Shaping a minibinder against a Hint domain protein

A tryptophan on a β-strand is the most distinctive residue of this site on a Hint domain-containing protein from Roseobacteraceae. Around it lie strands bearing methionines and other nonpolar side chains, and loops offering serines, charged groups and backbone hydrogen bonds. The binder is a helical miniprotein of 66 residues.

Target sequence: MIARGSKVIIDSARGARRVENLRVGEYVHAPLSGKLCQIKKVYQHVLKLNLGSDWKEHQRPVVVPMLALGKQFPSRSVVVSSSQQIMIAKSQAANRYPVCEWVKASNLPNFGISIEEFPYPEIEYFEIFMSESEMIDVEGIICTSRSSKKVRSVY

Starting binder sequence: NPDDPNDPDSPAGIYKRMSLTEKAKSVAYMIRRFGPVDPDTIRRILGVAPKDVDEVVAEAERILAQ

Folding the sequences together gives this model.
């Protein structure tokens, strides 16, 4: 889940829009496939972190600090849920080429990437749904998203 | 689980739906952003069969030359 105020890349020229301003029928840029993907649903969630609300550990906010993913990204601090999957690149001492990994935001410290606690008592999250799940670009953080398709589910 | 191809929202599920051309675009993007990409990343992360890796790399190199 992506916090209010986070900017999502919406075109190949790196045009951006705050996640709370994205609307059904608008497009986001999928950086790895190079596609413009139409938004089919947007869900908003408000969590009260300090009131003993029934919320789960995977919903706990994680602050990814400015430049925490190296060089240019993110261009400012981005807040995501603990379970939000993001791509990182890690240099290995024995390998001159970076190895790309998908990690949960809460696990970034396991890869030597500092994270910060969210200091506010309330968070507003957004989820973006497309026909198929696509990777999206949030201020240079490559994130997974969700499919709007009705899946025949066992549970 | 990022490695579950049956989870449509996982990276593995997303890459399973990609064509070899789309996977080559992904390799080109990774090279632009992170530098040269390890062949094991192409096989493991993108789910490219060993026989197709050279074709995917060649297509990615053509994309980068544009």
């Amino acid at each position: 889940m992506i916090a209010r105020g986070s900017k999502v890349i919406i075109d190949s020229a790196r045009g951006a829009r705050r996640v709370e301003n994205l609307r059904v029928g608008e497009y986001v840029h999928a950086p790895l496939s190079g596609k413009l993907c139409q938004i089919k649903k947007v869900y908003q969630h408000v969590l009260k972190l300090n009131l003993g609300s029934d919320w789960k550990e995977h919903q706990r906010p994680v602050v990814v600090p400015m430049l925490a993913l190296g060089k240019q990204f993110p261009s400012r601090s981005v807040v995501v849920s603990s379970s939000q999957q993001i791509m990182i690149a890690k240099s290995q001492a024995a390998n001159r080429y970076p190895v790309c990994e998908w990690v949960k935001a809460s696990n970034l410290p396991n890869f030597g990437i500092s994270i910060e606690e969210f200091p506010y008592p309330e968070i507003e999250y957004f989820e973006i749904f497309m026909s198929e799940s696509e990777m999206i670009d949030v201020e240079g953080i490559i994130c997974t998203s969700r499919s709007s398709k009705k899946v025949r589910s066992v549970y | 689980n990022p490695d579950d191809p049956n989870d449509p929202d996982s990276p593995a599920g997303i890459y399973k739906r990609m064509s070899l051309t789309e996977k080559a675009k992904s390799v080109a993007y990774m090279i632009r952003r992170f530098g040269p990409v390890d062949p094991d990343t192409i096989r493991r992360i993108l789910g490219v069969a060993p026989k197709d890796v050279d074709e995917v790399v060649a297509e990615a190199e053509r994309i980068l030359a544009q």

All structures and outcomes here are predictions from a model, untested by experiment.

In the starting design, which is the first running best, binder Asp9 and Arg17 form salt bridges with target Arg146 and Glu132. The binder's first helix rests against target Trp102 and Met135, while its second runs past target Leu32 to a nonpolar patch of Met87, Ala89 and Cys100.

The first variant, D9W/P11R, comes out behind the start in the prediction. Binder Asp9 had paired with target Arg146 and hydrogen-bonded to Ser133 and Ser147, while binder Pro11 lay against target Trp102 and Thr144. The variant cannot be placed reliably. Losing an acid and adding a positive charge near a target arginine is a plausible cause.

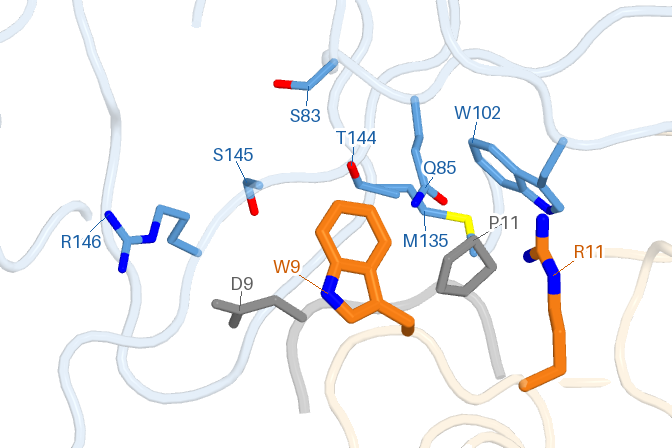
D9W/P11R laid onto the earlier pose, with old side chains gray, new ones orange, and target residues, including Trp102 and Arg146, blue. Dashes in these pictures mark polar contacts in a single prediction; the text goes by what most predictions agree on, which may be fewer bonds.

S26I/P36I is inferior to the start by the score. Ser26, in the binder's second helix, had hydrogen-bonded to the backbone of target Leu32, and the binder's loop residue Pro36 had touched target Tyr97. No dependable complex emerges. Isoleucine lacks serine's hydroxyl and may crowd that close approach, though either substitution could be responsible.

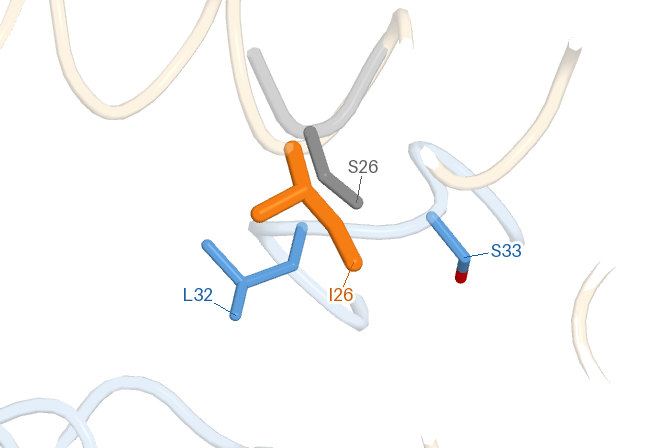
S26I beside target Leu32 and Ser33.

With N1I/F34K, the design falls behind the start. Binder Asn1 only grazed target Gln85, but binder Phe34 covered the target's Met87, Ala89 and Cys100. The new binding geometry is uncertain, and a charged lysine facing this nonpolar patch seems the likelier liability.

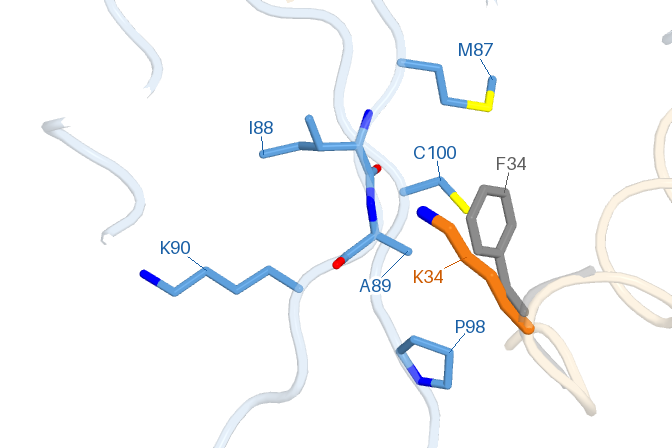
F34K superposed on the earlier pose, near target Met87, Ala89 and Cys100.

The score also puts I14V/Y15N/S26T behind the start. Binder Ile14 and Tyr15 had both leaned on target Met135 from the first helix, and binder Ser26 had met target Leu32. Smaller side chains might leave the methionine poorly covered, but the model gives no trustworthy arrangement in which to check this.

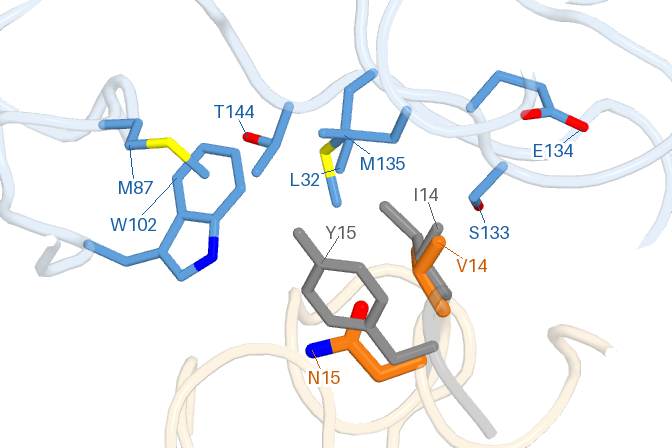
I14V/Y15N with target Leu32, Trp102 and Met135.

E22T comes out level with the start and is not kept. In the binder's second helix, Glu22 had formed a salt bridge with target Lys35, whereas threonine touches target Ser33. Either the bridge contributes little or the new contact compensates for it.

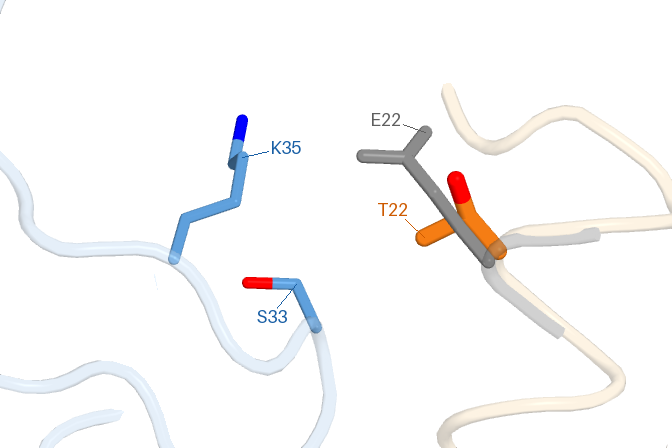
E22T near target Ser33 and Lys35.

Y15R/M18G likewise leaves the score about unchanged, and the start remains the running best. Binder Tyr15 and Met18 had touched target Met135 and Ser33, respectively, and neither replacement holds a lasting contact. Binder Pro8, Asp9 and Pro11 lose some interactions, while binder Ser26 gains hydrogen bonds to the backbone of target Pro31 and Gly34. Gains along the second helix may offset the losses around the first.

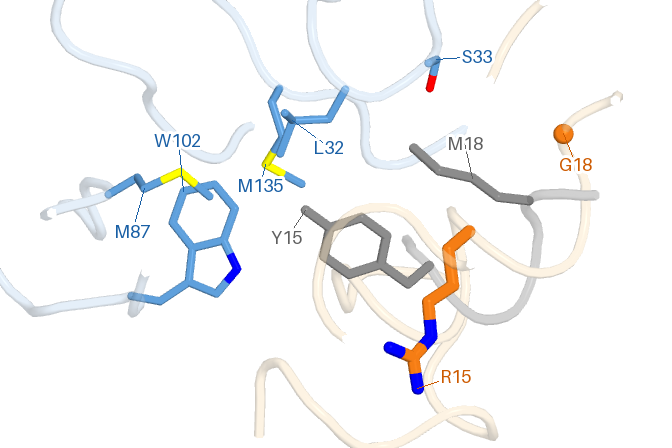
Y15R/M18G with target Ser33, Trp102 and Met135.

F34Y ties with the start and is set aside. Tyrosine covers target Met87, Ala89 and Cys100 just as phenylalanine does. Taken with the lysine variant, this suggests that the patch suits an aromatic ring and gains nothing from an added hydroxyl.

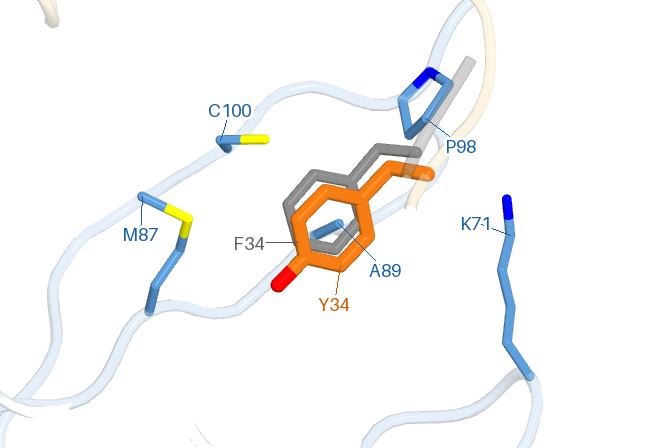
F34Y beside target Met87, Ala89 and Cys100.

Y29W is neither superior nor inferior by the score, so Tyr29 stays. Either ring reaches from the second helix to target Pro31, Leu32 and Ile142. The larger indole appears to fit, but brings no advantage even with a new contact between binder Ile45 and target Cys100.

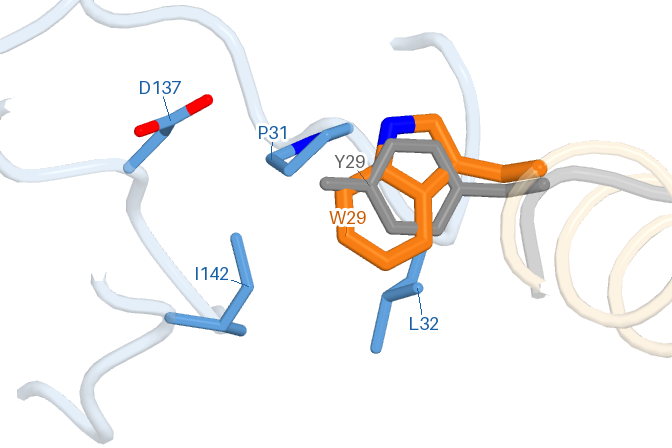
Y29W among target Pro31, Leu32 and Ile142.

P2L comes out far ahead in the prediction and becomes the running best. In the binder's N-terminal loop, proline had reached only target Gln85, and leucine extends this to Trp102 and Val103. Elsewhere, the backbone of binder Asp9 gains a hydrogen bond to target Gln85, and binder Ile14 and Tyr15 settle against target Thr144 and Trp102, respectively. This single substitution owns the gain, probably because a longer side chain on a less constrained backbone lets the loop reach the tryptophan's strand.

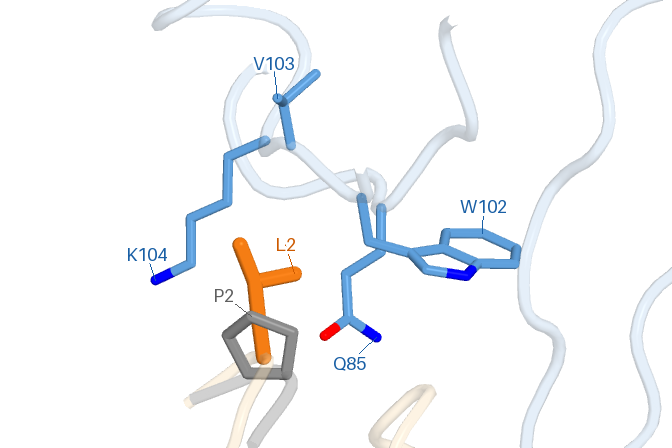
P2L with target Gln85, Trp102 and Val103.

Added to that design, I31R/I45E is superior by the score, and both substitutions are carried forward. Binder position 31 has no persistent target contact before or after, and position 45, in the third helix, goes from skimming target Cys100, Glu101 and Trp102 to skimming Cys100 alone. Binder Tyr15 now hydrogen-bonds to target Trp102 in place of packing against it, and binder Met18 reaches target Met135, while binder Ser26 loses a hydrogen bond. These shifts do not clearly explain the gain. Charged residues may simply suit these peripheral positions better than isoleucine.

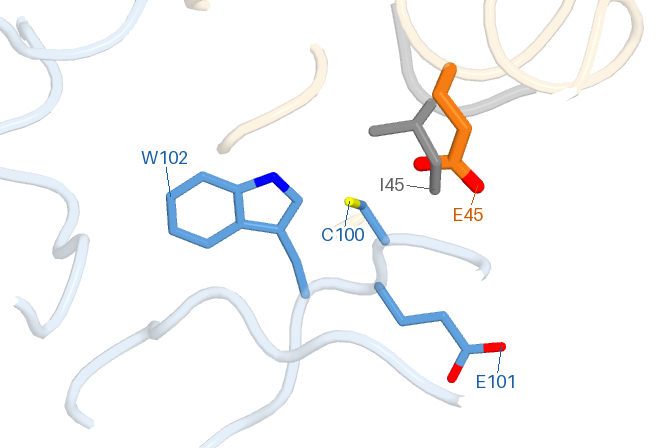
I45E near target Cys100, Glu101 and Trp102.

P50G makes no appreciable difference to the score and is not adopted. The position lies in the binder's fourth helix, where neither proline nor glycine engages the target.

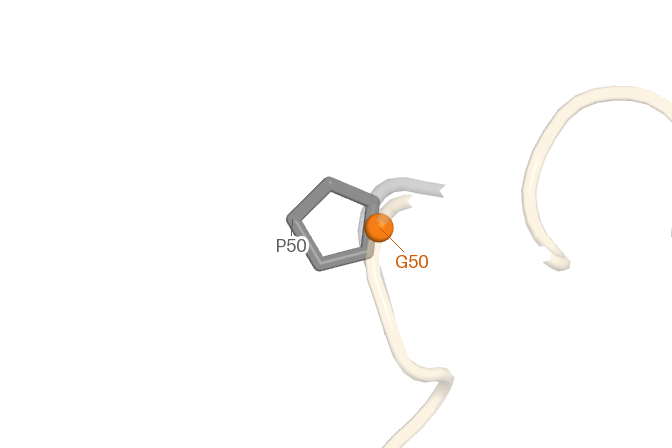
P50G, with no target residue near enough to draw.

P8S/M18L/D38I falls far behind the running best. Binder position 8 trades a backbone hydrogen bond with target Ser133 for a bond to Lys150. Binder Leu18 gives up methionine's contact with target Met135 and only brushes Ser33 and Lys35, while position 38 loses a faint touch on target Asn95. Binder Leu2 also leaves target Trp102 and Val103, so disturbance of the N-terminal loop may account for much of the decline.

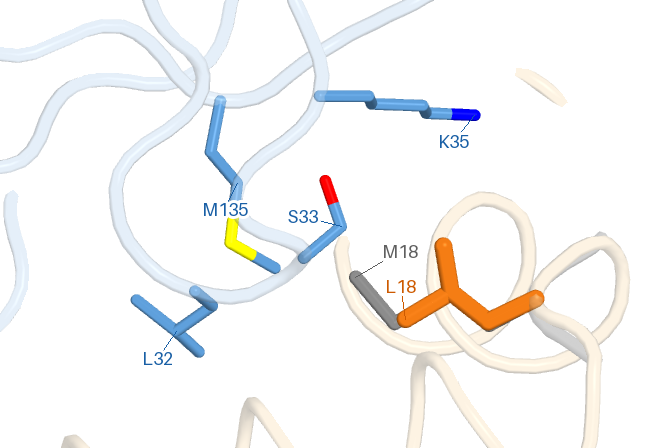
M18L with target Ser33, Lys35 and Met135.

By the score, D52S is far inferior to the running best. Asp52, in the binder's fourth helix, has no regular partner on the target, yet the variant yields no reliable complex. The contacts do not explain this, although the aspartate might support the binder's own fold.

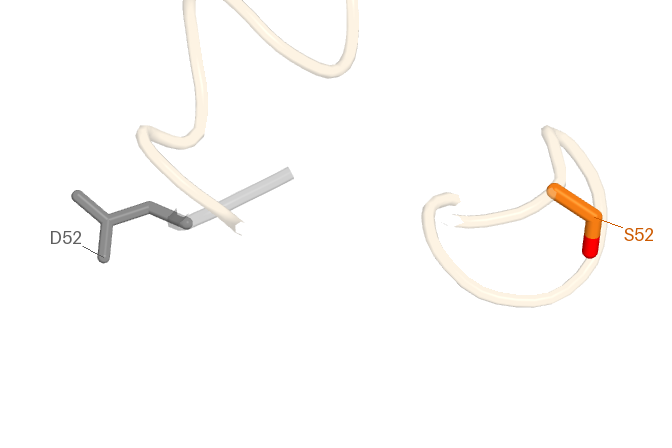
D52S laid onto the earlier pose, with no target residue close enough to show.

L2Q/D9E comes out even with the running best, which is retained. Binder Gln2 loses leucine's contacts with target Gln85 and Val103, but still lies against Trp102 and hydrogen-bonds to its backbone. Binder Glu9 drops the hydrogen bonds to target Gln85 and Ser133 while preserving the salt bridge to Arg146. Reaching the tryptophan and keeping the charge may matter more than the exact side chains.

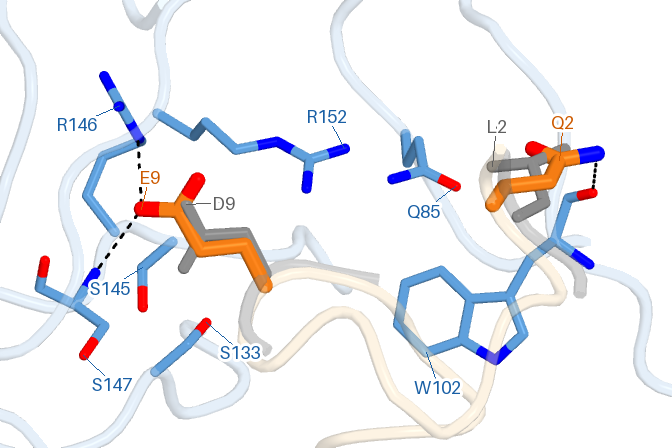
L2Q/D9E with target Gln85, Trp102, Ser133 and Arg146.

The prediction places D9Q/R17H/F34R far behind the running best. Binder Asp9 and Arg17 had supplied the salt bridges to target Arg146 and Glu132, and binder Phe34 had covered the patch around target Met87. No convincing placement is found. Each substitution removes a chemical match, so the loss cannot be assigned to any one.

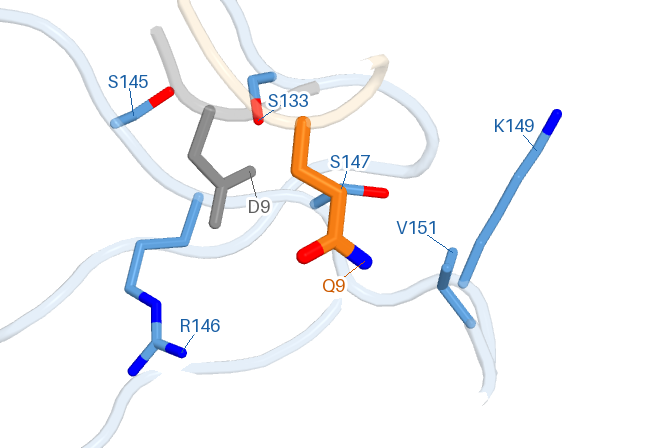
D9Q superposed on the earlier pose, near target Ser133, Arg146 and Ser147.

S10Q/M18L is inferior by a wide margin. Of these binder loop residues, Ser10 had made only glancing contact with target Gln85, while Met18 rested on target Met135. The variant's position on the target is unresolved. Leucine at 18 has now appeared in two large declines, so its branched shape may fit poorly, but neither variant isolates it.

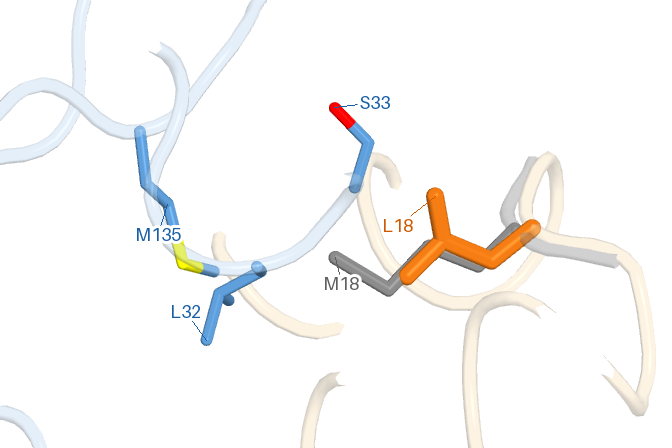
M18L beside target Leu32, Ser33 and Met135.

D9N/P11A/E45Q also comes out far behind. Binder Asn9 keeps hydrogen bonds to target Ser133 and Ser147, but loses the salt bridge to Arg146 and the backbone bond to Gln85. Binder Ala11 stays on target Trp102, leaves Thr144 and bonds to Gln85, and binder Gln45 gains a bond to the backbone of target Cys100. Since asparagine is close to aspartate in shape, the missing charge is a reasonable suspect, though the other substitutions may contribute.

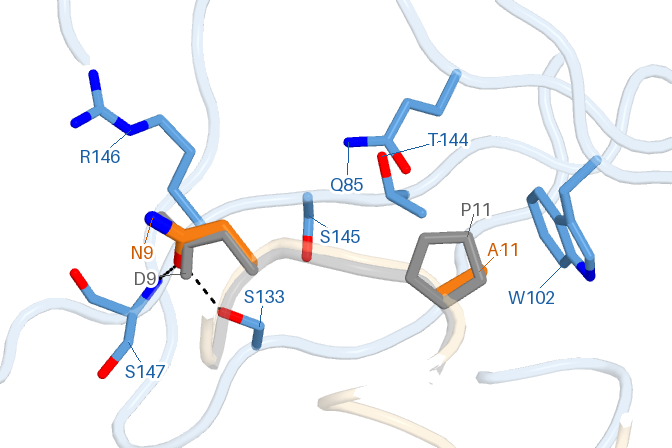
D9N/P11A with target Gln85, Trp102, Thr144 and Arg146.

D3F/M18Y/K25R comes out ahead in the prediction and becomes the running best. Binder Tyr18 exchanges methionine's contact with target Met135 for packing against Leu32, Ser33 and Glu134, plus a hydrogen bond to Glu134. Binder Phe3 just grazes target Trp102, where aspartate had no steady partner, and binder Arg25 touches target Ser33 as lysine did. Binder Ser26 also regains its lost bond to the backbone of target Leu32. Tyrosine's ring and hydroxyl, spanning two target loops, offer the most visible explanation, but the gain belongs to the three substitutions together.

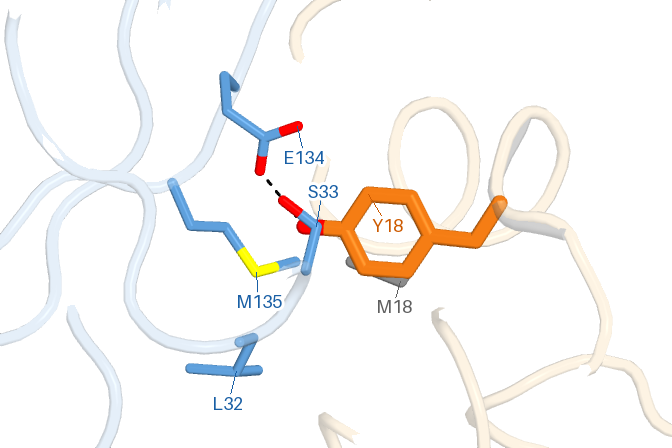
M18Y among target Leu32, Ser33, Glu134 and Met135.

Against that design, R25A/M30R/E45D is far inferior by the score. Binder Arg25 had touched target Ser33, while binder Met30 lay against target Cys100 and binder Glu45 only skimmed it. The model cannot settle the variant on the target. Arginine at 30 may bring an unwelcome charge to the nonpolar patch, echoing the basic substitutions at 34.

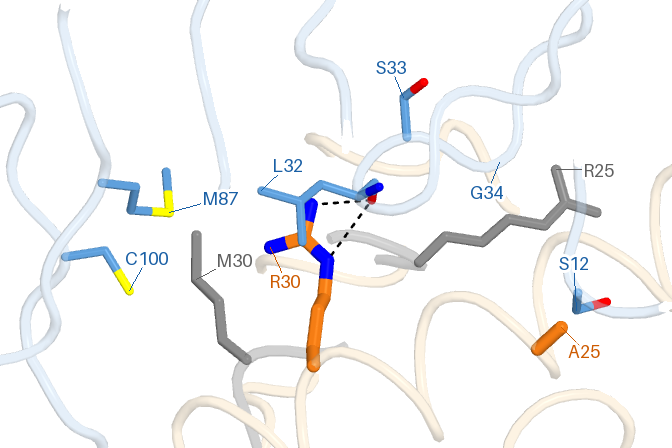
R25A/M30R with target Ser33, Met87 and Cys100.

The best design overall carries P2L/D3F/M18Y/K25R/I31R/I45E. It is far superior to the start by the score, and its interface is predicted with confidence.

Final binder sequence: NLFDPNDPDSPAGIYKRYSLTEKARSVAYMRRRFGPVDPDTIRRELGVAPKDVDEVVAEAERILAQ

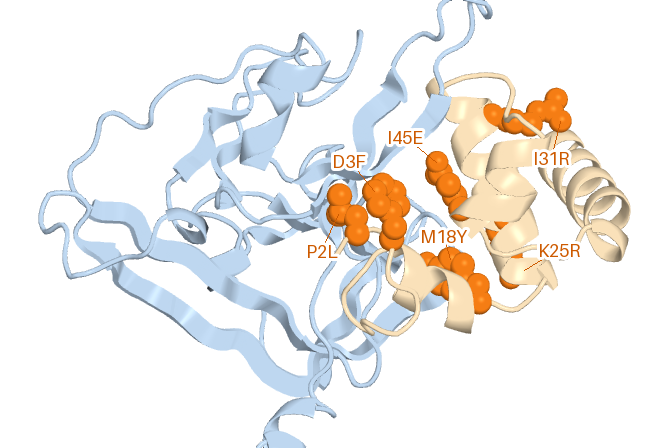
The whole final complex, with the target pale blue, the binder pale orange, and side chains that differ from the start as orange spheres.

The predictions favor a binder that surrounds target Trp102. Binder position 2 needs a residue able to reach it, with leucine far ahead of proline and glutamine apparently tolerated, while binder Pro11, Ile14 and Tyr15 cover the surface formed by target Trp102, Thr144 and Met135. At the target's charged loops, the favored design has an acid at position 9 facing Arg146, arginine at 17 facing Glu132, and tyrosine at 18 reaching Glu134, although the evidence for these comes from combined substitutions.

Along the binder's second helix, the predictions favor a small hydrogen-bonding serine at 26 against target Leu32, aromatic rings at 29 and 34, and nonpolar methionine at 30, with charges accommodated at the peripheral positions 31 and 45. They argue against losing the acid at 9, placing basic residues at 30 or 34 and, more tentatively, using leucine at 18 or β-branched residues at 26. They also favor keeping binder Asp52, even though it lies away from the interface.